# Substitutions at an antibody interface with a Nif11 domain protein

The target, a Nif11 domain-containing protein from Rhodospirillales, has this sequence: MSRENVMKMIAQIEAGEISITELPDKASAADIVKFGKAIGIDFSTDDLGAFLRLRIASAESLPRPWGWPIARELGLVRS

The starting antibody Fv is: VH: EVQLVQSGGGLVQPGRSLRLSCTASGFNFTFHGMSWVRQAPGKGLEWVGFIRMKALGGTTEYAASVKGRFTISRDDSKSIAYLQMNSLKTEDTAVYYCTRHQDKYGYWGQGTLVTVSS VL: DVVMTQSPLSLPVTPGEPASISCRSSQSLLSSDGDSNLDWYLQKPGQSPQLLIYLVSNRASGVPDRFSGSGSGTDFTLKISRVEAEDVGVYYCMQQDYGLRMTFGPGTKVDIK

Folding the sequences together gives this model.
Amino acid sequence: MSRENVMKMIAQIEAGEISITELPDKASAADIVKFGKAIGIDFSTDDLGAFLRLRIASAESLPRPWGWPIARELGLVRS
Amino acid sequence: EVQLVQSGGGLVQPGRSLRLSCTASGFNFTFHGMSWVRQAPGKGLEWVGFIRMKALGGTTEYAASVKGRFTISRDDSKSIAYLQMNSLKTEDTAVYYCTRHQDKYGYWGQGTLVTVSS
Amino acid sequence: DVVMTQSPLSLPVTPGEPASISCRSSQSLLSSDGDSNLDWYLQKPGQSPQLLIYLVSNRASGVPDRFSGSGSGTDFTLKISRVEAEDVGVYYCMQQDYGLRMTFGPGTKVDIK
């Protein structure tokens, strides 16, 4: 559990240390949590939502391809 | 520095087998899938297949032209991707590349020539 | 299956002049996040392919700003604002399925005339 763990995973993805493009654009929030666990970076759906909300509030890009679809799934943005 | 170093090519007769290797360094191989692309002499690039990272099931997919004859595997402890080519045909003659493509990152091996000739 | 086409297949150029390469896909490449999954590669003589442009218009690291990409859906264009001698090679557009499945166009050979 931790937004810090979400940020750790995203930083590694943005640095190209972890491939996220292998997840389909239809990946659910649960799929992202499962992926994090499989690579040793634990976080909850709530942690993921908090991270996405912070990125949106800061006008920062969301992780591709699943960031915007998951933000919509979690009700953080208008669909 | 990200590197993909290939080995295992050569001249073989039709019907024989050959295994290509792609050794990765400069990144964590276990967090990436790998693709194989080939280029027949004087021709364009043709995707051969891929293998996903094991965290996503380690699943493979293949181009129809090689499905059932080629097998992609990986050894994460050695950071090596393999292309096992069975029942080779003359039309499989090509330079074979391994590649790691991820958004803004396109890393390719140096290419390995496979010549299938009687 | 997605079929990629390119025009022209051969493009002789004079250094310092602009060049333009068209790419068309048989199906829309638009993904659910609003981007089109279309990349451009350059293969210089005797070299492995190198990524030039990803997701239609983004230059890969180290790619000069004379290269630009545009388009959406099924129609895409690569432009070189002023061709240099080092730009010689074969340019491929590529449809990607999130980095693993790759479908290449036939290539456009750019040569100095």

The site comprises the target's Glu14–Asp25 stretch, a helical patch around Phe35 and Ile39, and the loop carrying Arg64. The heavy chain initially covers the patch and most of the stretch, while the light chain reaches Thr21, Glu22, Asp25 and Arg64. Antibody residues carry H: or L: and are numbered sequentially along each chain; target residues have no prefix. All structures and outcomes are computed predictions, untested by experiment. Each candidate is built from, and compared with, the best design so far.

## Candidate 1

Following H:G33S in CDR-H1 and H:A55Y in CDR-H2, the predicted complex is less stable. Beforehand, the H:Gly33 backbone hydrogen-bonds to Glu22 and H:Ala55 rests against Ala38. Either larger side chain could crowd the interface, but the candidate's placement is too uncertain to tell.

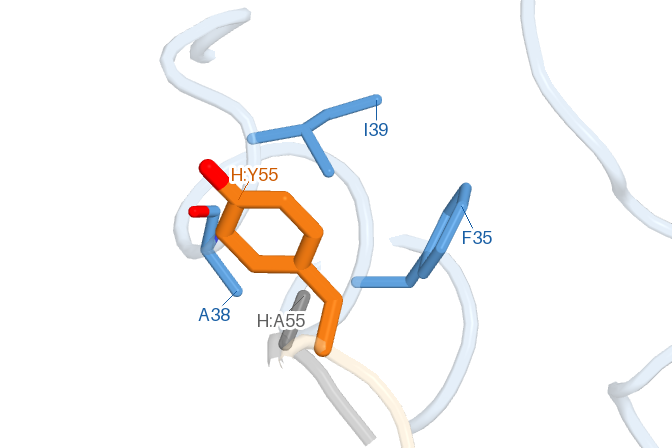
H:A55Y near Phe35, Ala38 and Ile39, overlaid on the earlier pose, with the old side chain gray, the new orange and target residues blue. Dashes in these pictures mark polar contacts in a single prediction; the text follows the consensus of the predictions, so the two can differ.

## Candidate 2

With H:A55N and, in CDR-L1, L:N37F, the antibody is expected to bind less tightly. No reliable pose emerges. Asparagine brings a polar group toward nonpolar Ala38, and phenylalanine cannot reproduce the hydrogen bond from L:Asn37 to Arg64; either might be costly.

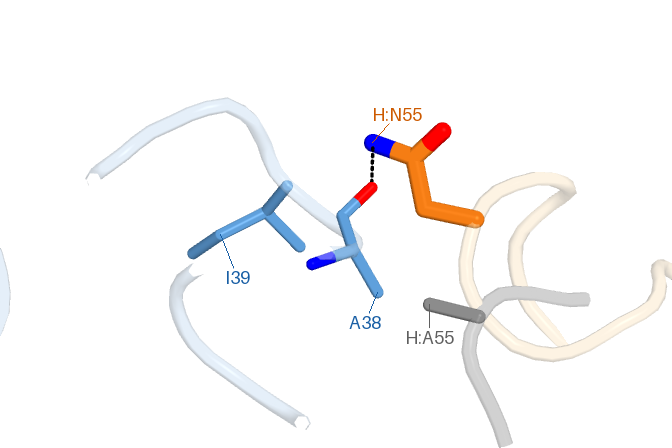
H:A55N beside Ala38 and Ile39.

## Candidate 3

Once H:K104I in CDR-H3 and L:D33E in CDR-L1 are introduced, predicted binding weakens. H:Lys104 only grazes Glu14, whereas L:Asp33 forms a salt bridge with Arg64. Longer glutamate might misplace that charge, although the new contacts cannot be established.

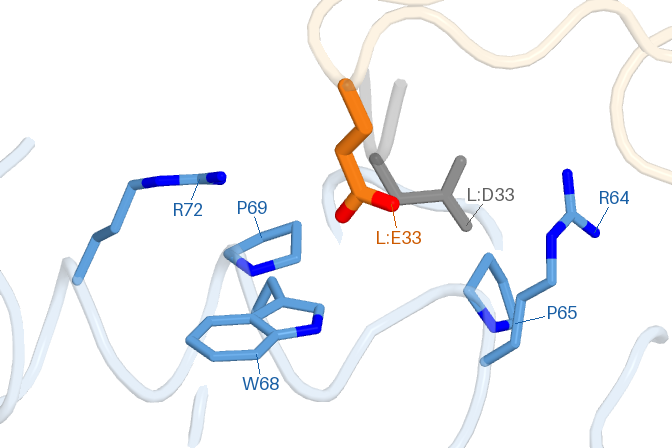
L:D33E near Arg64 and Pro65, overlaid on the earlier pose.

## Candidate 4

Following H:Y105F in CDR-H3 and L:D35I in CDR-L1, the modelled complex is more stable. H:Phe105 gives up a hydrogen bond to the Glu14 backbone but still packs against Ala15 and Gly16. L:Ile35 trades a salt bridge for packing against Arg64, and H:Arg52 now meets Glu22. Nonpolar contact may suffice at these positions. Both substitutions are carried forward.

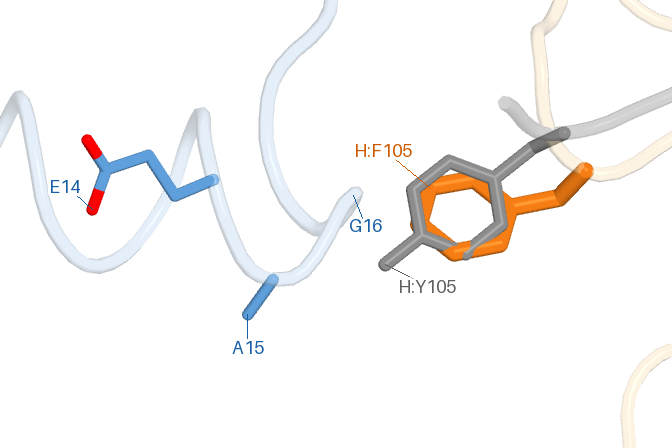
H:Y105F beside Glu14, Ala15 and Gly16.

## Candidate 5

With H:G33N and, in CDR-L3, L:Y98F, the antibody is predicted to bind less tightly. The pose is unresolved. Asparagine adds bulk where the H:Gly33 backbone meets Glu22, while phenylalanine removes the hydroxyl of L:Tyr98, a residue that hydrogen-bonds to Arg64. Their effects cannot be separated.

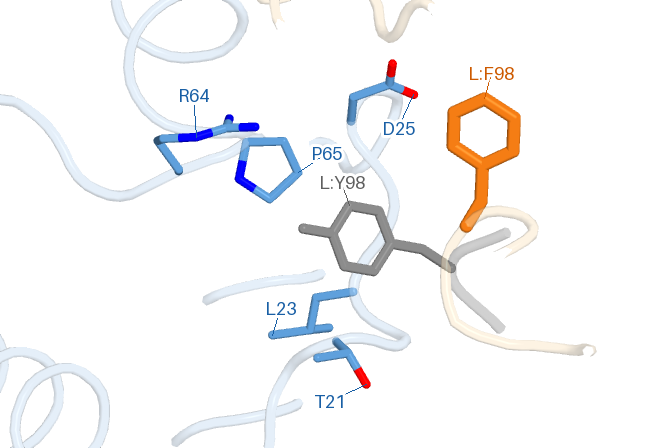
L:Y98F near Thr21, Arg64 and Pro65.

## Candidate 6

Once H:G33I and, in CDR-H2, H:R52L are introduced, the antibody becomes a far weaker predicted binder, with no dependable pose. Both original residues contact Glu22. Isoleucine may obstruct its approach to the backbone, and leucine removes a nearby positive charge.

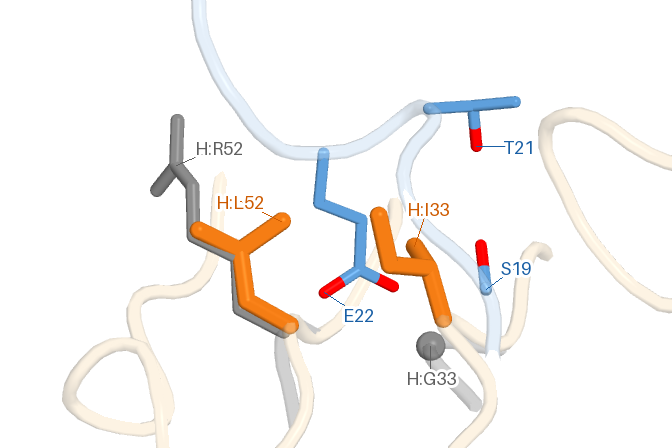
H:R52L and H:G33I near Ser19, Thr21 and Glu22, overlaid on the earlier pose.

## Candidate 7

Following H:L56Y in CDR-H2 and H:H101I in CDR-H3, the computed complex is less stable. H:Tyr56 keeps leucine's contact with Phe35 but exchanges Glu22 for Leu23. Position H:101 remains marginal, and H:Gln102 gains a hydrogen bond to the Ile20 backbone. These shifts do not clearly explain the decline.

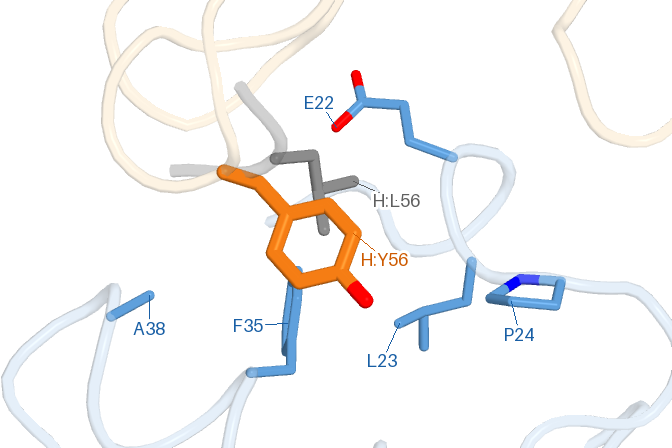
H:L56Y among Glu22, Leu23 and Phe35.

## Candidate 8

With H:L56F and, in CDR-L3, L:G99L, the antibody is expected to bind less tightly. Previously, H:Leu56 lies against Glu22 and Phe35, and L:Gly99 shares a backbone hydrogen bond with Thr21. Leucine might fit poorly there, but the uncertain pose leaves the cause open.

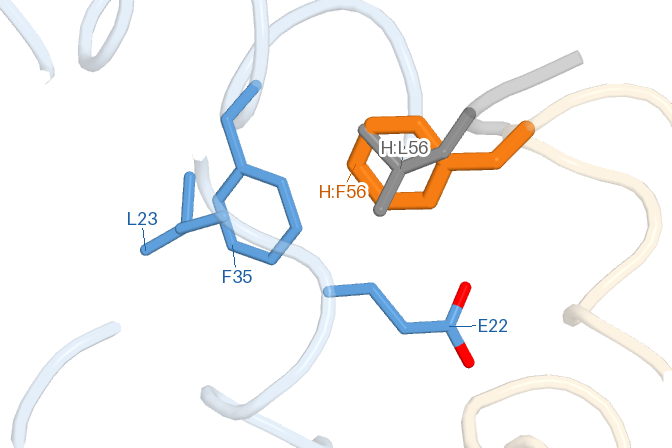
H:L56F beside Glu22, Leu23 and Phe35.

## Candidate 9

Once H:F31Y in CDR-H1 and L:G99N are introduced, predicted binding is essentially unchanged. H:Tyr31 preserves packing against Ile18 and Ile39 and the backbone bond to Ser19, adding contact with Glu17. L:Asn99 loses the Thr21 bond, and L:Tyr98 its bond to Arg64, suggesting that neither is essential. The pair is not retained.

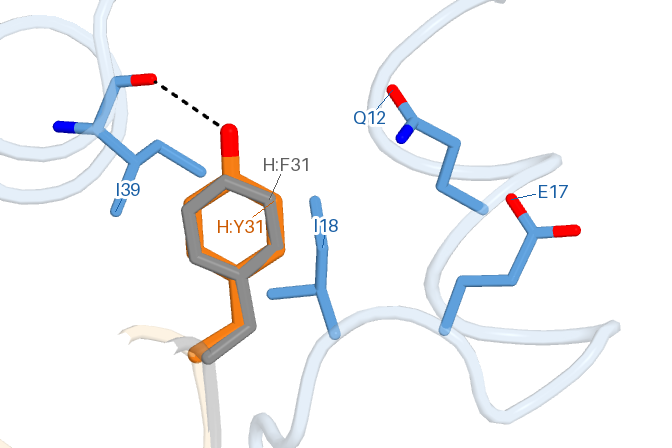
H:F31Y beside Glu17, Ile18 and Ile39.

## Candidate 10

Following L:D33E and L:I35Y, the predicted complex is far less stable. Both original residues lie against Arg64. Enlarging them together may crowd the arginine and disturb its salt bridge, though no trustworthy pose shows this.

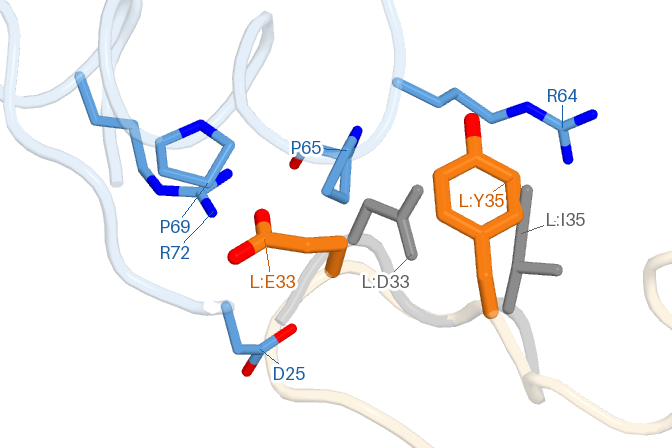
L:D33E and L:I35Y around Arg64 and Pro65.

## Candidate 11

With H:D103E in CDR-H3 and L:Y98N, the antibody is predicted to bind more tightly. H:Glu103 just reaches Arg64, where aspartate has no lasting contact, perhaps adding electrostatic attraction. L:Asn98 gives up tyrosine's packing and hydrogen bond, merely brushing Thr21–Leu23 and Asp25, while H:Gln102 gains packing against Thr21. The large ring appears dispensable, and both substitutions are kept.

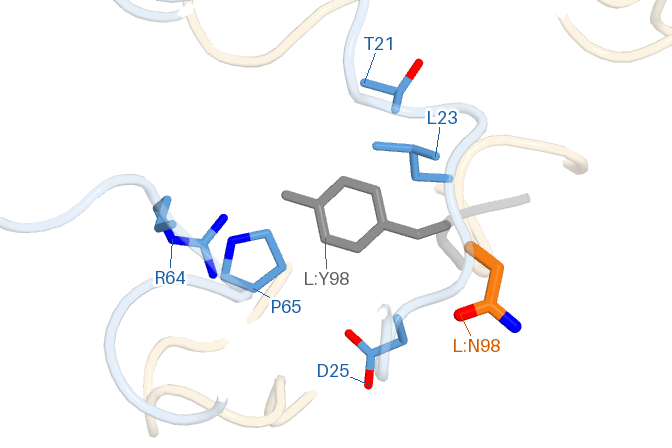
L:Y98N near Thr21, Asp25, Arg64 and Pro65.

## Candidate 12

Once H:F50Y and H:R52K in CDR-H2, H:F105Y and L:D33I are introduced, predicted binding weakens. H:Tyr50 loses contact with Glu22, H:Lys52 bonds to that residue's backbone instead of packing against it, and H:Tyr105 loses Ala15. L:Ile33 reaches Pro69 but cannot form the Arg64 salt bridge, and neighboring hydrogen bonds to Asp25 and Pro65 disappear. Any of these losses could contribute.

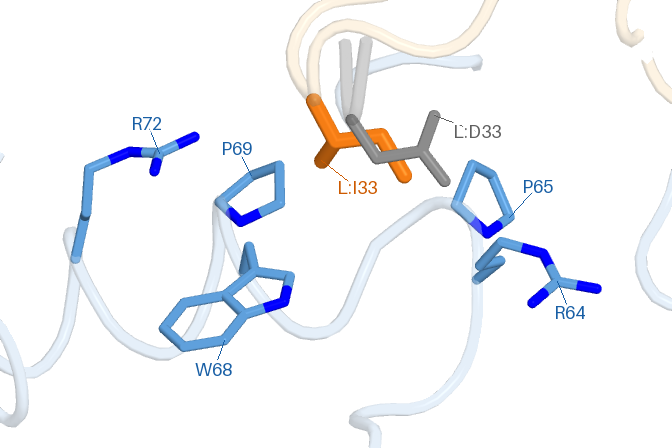
L:D33I near Arg64, Pro65 and Pro69.

## Candidate 13

Following H:F31Y and H:L56F, the modelled complex is less stable. H:Phe56 preserves leucine's contacts, but H:Tyr31 loses Ile39. H:Gln102 shifts its hydrogen bond from the Ile18 backbone to Ser19, and the L:Gly99 bond to Thr21 disappears. Together, the rings may slightly displace the antibody.

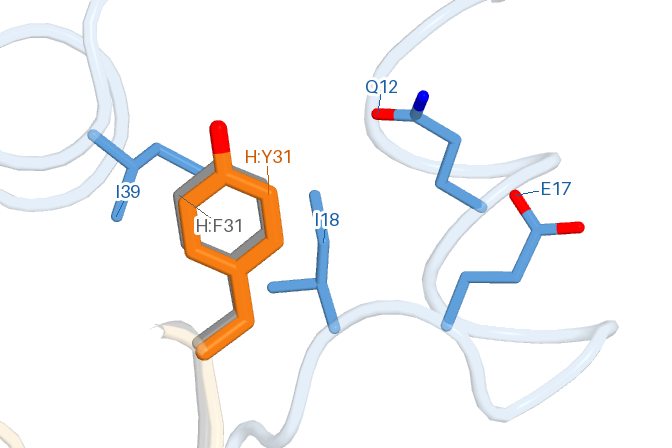
H:F31Y near Glu17, Ile18 and Ile39.

## Candidate 14

With H:T30I in CDR-H1, H:A55V, H:L56F and L:Q96M in CDR-L3, the antibody is expected to bind more tightly. H:Val55 extends its packing from Ala38 to Ile39, and H:Phe56 adds Leu23 to Glu22 and Phe35. Positions H:30 and L:96 make no persistent target contact before or after. Fuller hydrophobic coverage plausibly offsets losing H:Met53's contact with Phe35 and the paired backbone bond at L:Gly99. All four are retained, without individual credit.

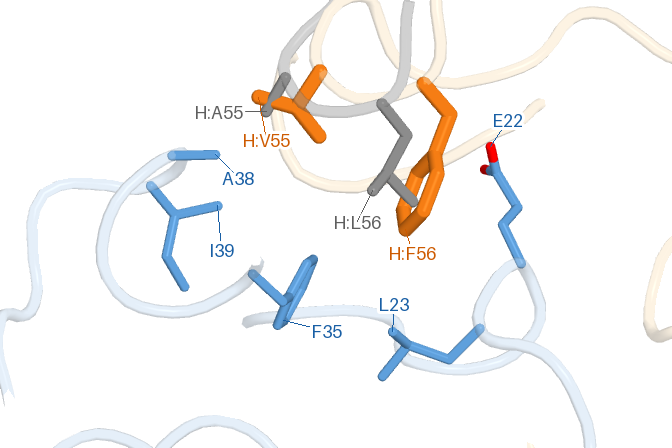
H:L56F and H:A55V near Leu23, Phe35, Ala38 and Ile39.

## Candidate 15

Once H:F31Y and, in CDR-L1, L:S31A are introduced, predicted binding is about the same. Tyrosine reproduces phenylalanine's contacts, while alanine loses serine's hydrogen bond to Asp25. That bond may matter little, and the best design so far stands.

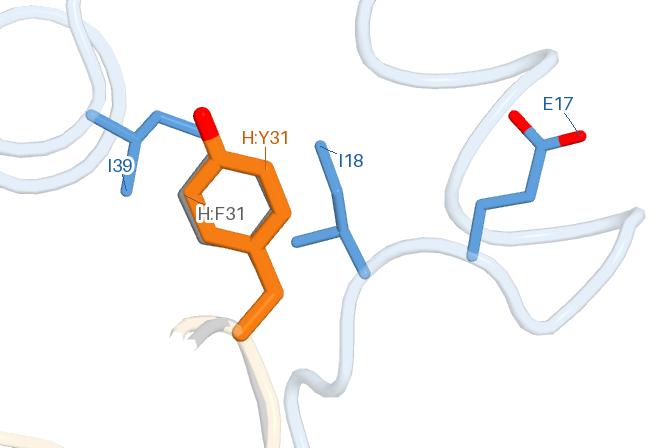
H:F31Y beside Glu17, Ile18 and Ile39.

## Candidate 16

Following the reversions H:F56L and H:E103D, the computed complex is far less stable. Leucine touches the same residues as phenylalanine, but aspartate falls short of Arg64. H:Gln102 loses its Ile18 bond and Ser19 packing, and L:Ser32 loses a bond to Asp25. These indirect losses may outweigh new contacts from H:Met53 to Phe35 and H:Lys104 to Glu14.

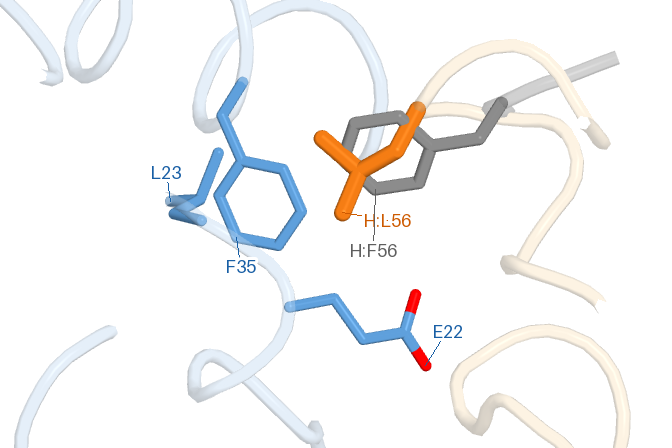
H:F56L beside Glu22, Leu23 and Phe35.

## Candidate 17

With H:F31Y, L:S31E, L:S32L and L:G99L, the antibody is predicted to bind far less tightly. Its placement is uncertain. Both CDR-L1 serines originally hydrogen-bond to Asp25: glutamate could repel it, and leucine offers no hydroxyl. L:Leu99 also adds bulk beside Thr21.

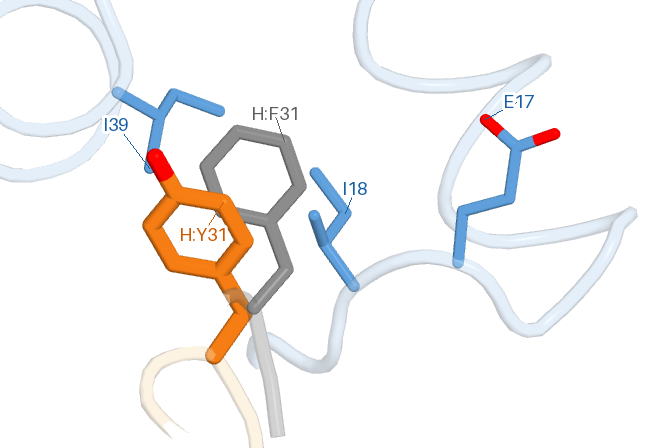
H:F31Y near Glu17, Ile18 and Ile39.

## Candidate 18

Once L:L55P in CDR-L2 and L:G99N are introduced, the antibody becomes a tighter predicted binder, and both are kept. Proline only grazes Arg64, against which leucine packs, and asparagine gives up the backbone bond to Thr21. The contacts do not explain the gain; altered loop conformation is one possibility.

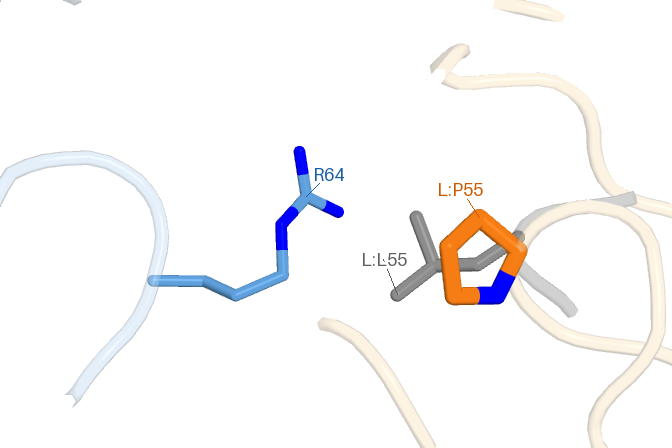
L:L55P beside Arg64.

## What the target asks of a binder

Candidate 18 is the best design overall, with a confidently modelled interface and far stronger predicted binding than the start. It carries H:T30I, H:A55V, H:L56F, H:D103E, H:Y105F, L:D35I, L:L55P, L:Q96M, L:Y98N and L:G99N.

Its sequence is: VH: EVQLVQSGGGLVQPGRSLRLSCTASGFNFIFHGMSWVRQAPGKGLEWVGFIRMKVFGGTTEYAASVKGRFTISRDDSKSIAYLQMNSLKTEDTAVYYCTRHQEKFGYWGQGTLVTVSS VL: DVVMTQSPLSLPVTPGEPASISCRSSQSLLSSDGISNLDWYLQKPGQSPQLLIYPVSNRASGVPDRFSGSGSGTDFTLKISRVEAEDVGVYYCMQMDNNLRMTFGPGTKVDIK

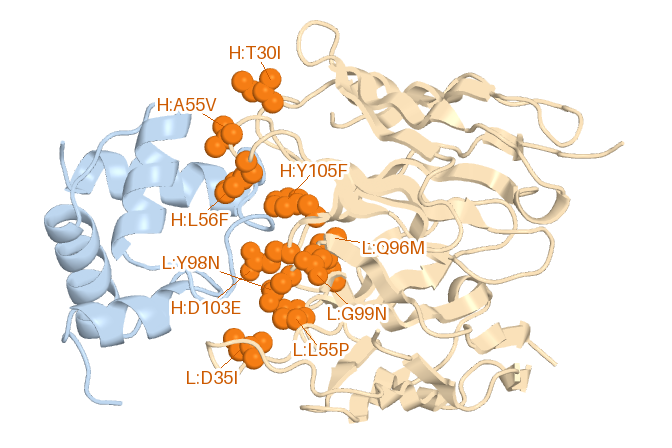
The final complex, with the target pale blue, the antibody pale orange and side chains differing from the start as orange spheres.

The predictions favor hydrogen bonds to the target's exposed backbone at Gly16–Ser19, supplied by H:Phe31, H:His32, H:Arg100 and H:Gln102. Glu22 is held by the backbones of H:Gly33 and H:Met53, with H:Phe50 and H:Arg52 alongside. Nonpolar side chains suit the surrounding surface: H:Phe31 against Ile18 and Ile39, H:Phe105 against Ala15, and H:Val55 with H:Phe56 against Phe35. Phenylalanine at H:56 helps only in some combinations, if at all, and tyrosine at H:31 shows no advantage.

On the light chain, the predictions favor serine at L:32 for Asp25 and a mixed setting for Arg64: charge from L:Asp33, a hydrogen bond from L:Asn37 and packing from L:Ile35. Asparagine is accommodated at L:98 and L:99.

Because substitutions always come in groups, the cautions are inferences. The predictions argue against adding a side chain at H:33, replacing L:Asp33, placing tyrosine or asparagine at H:55 or leucine at L:99, and bringing negative charge toward Asp25.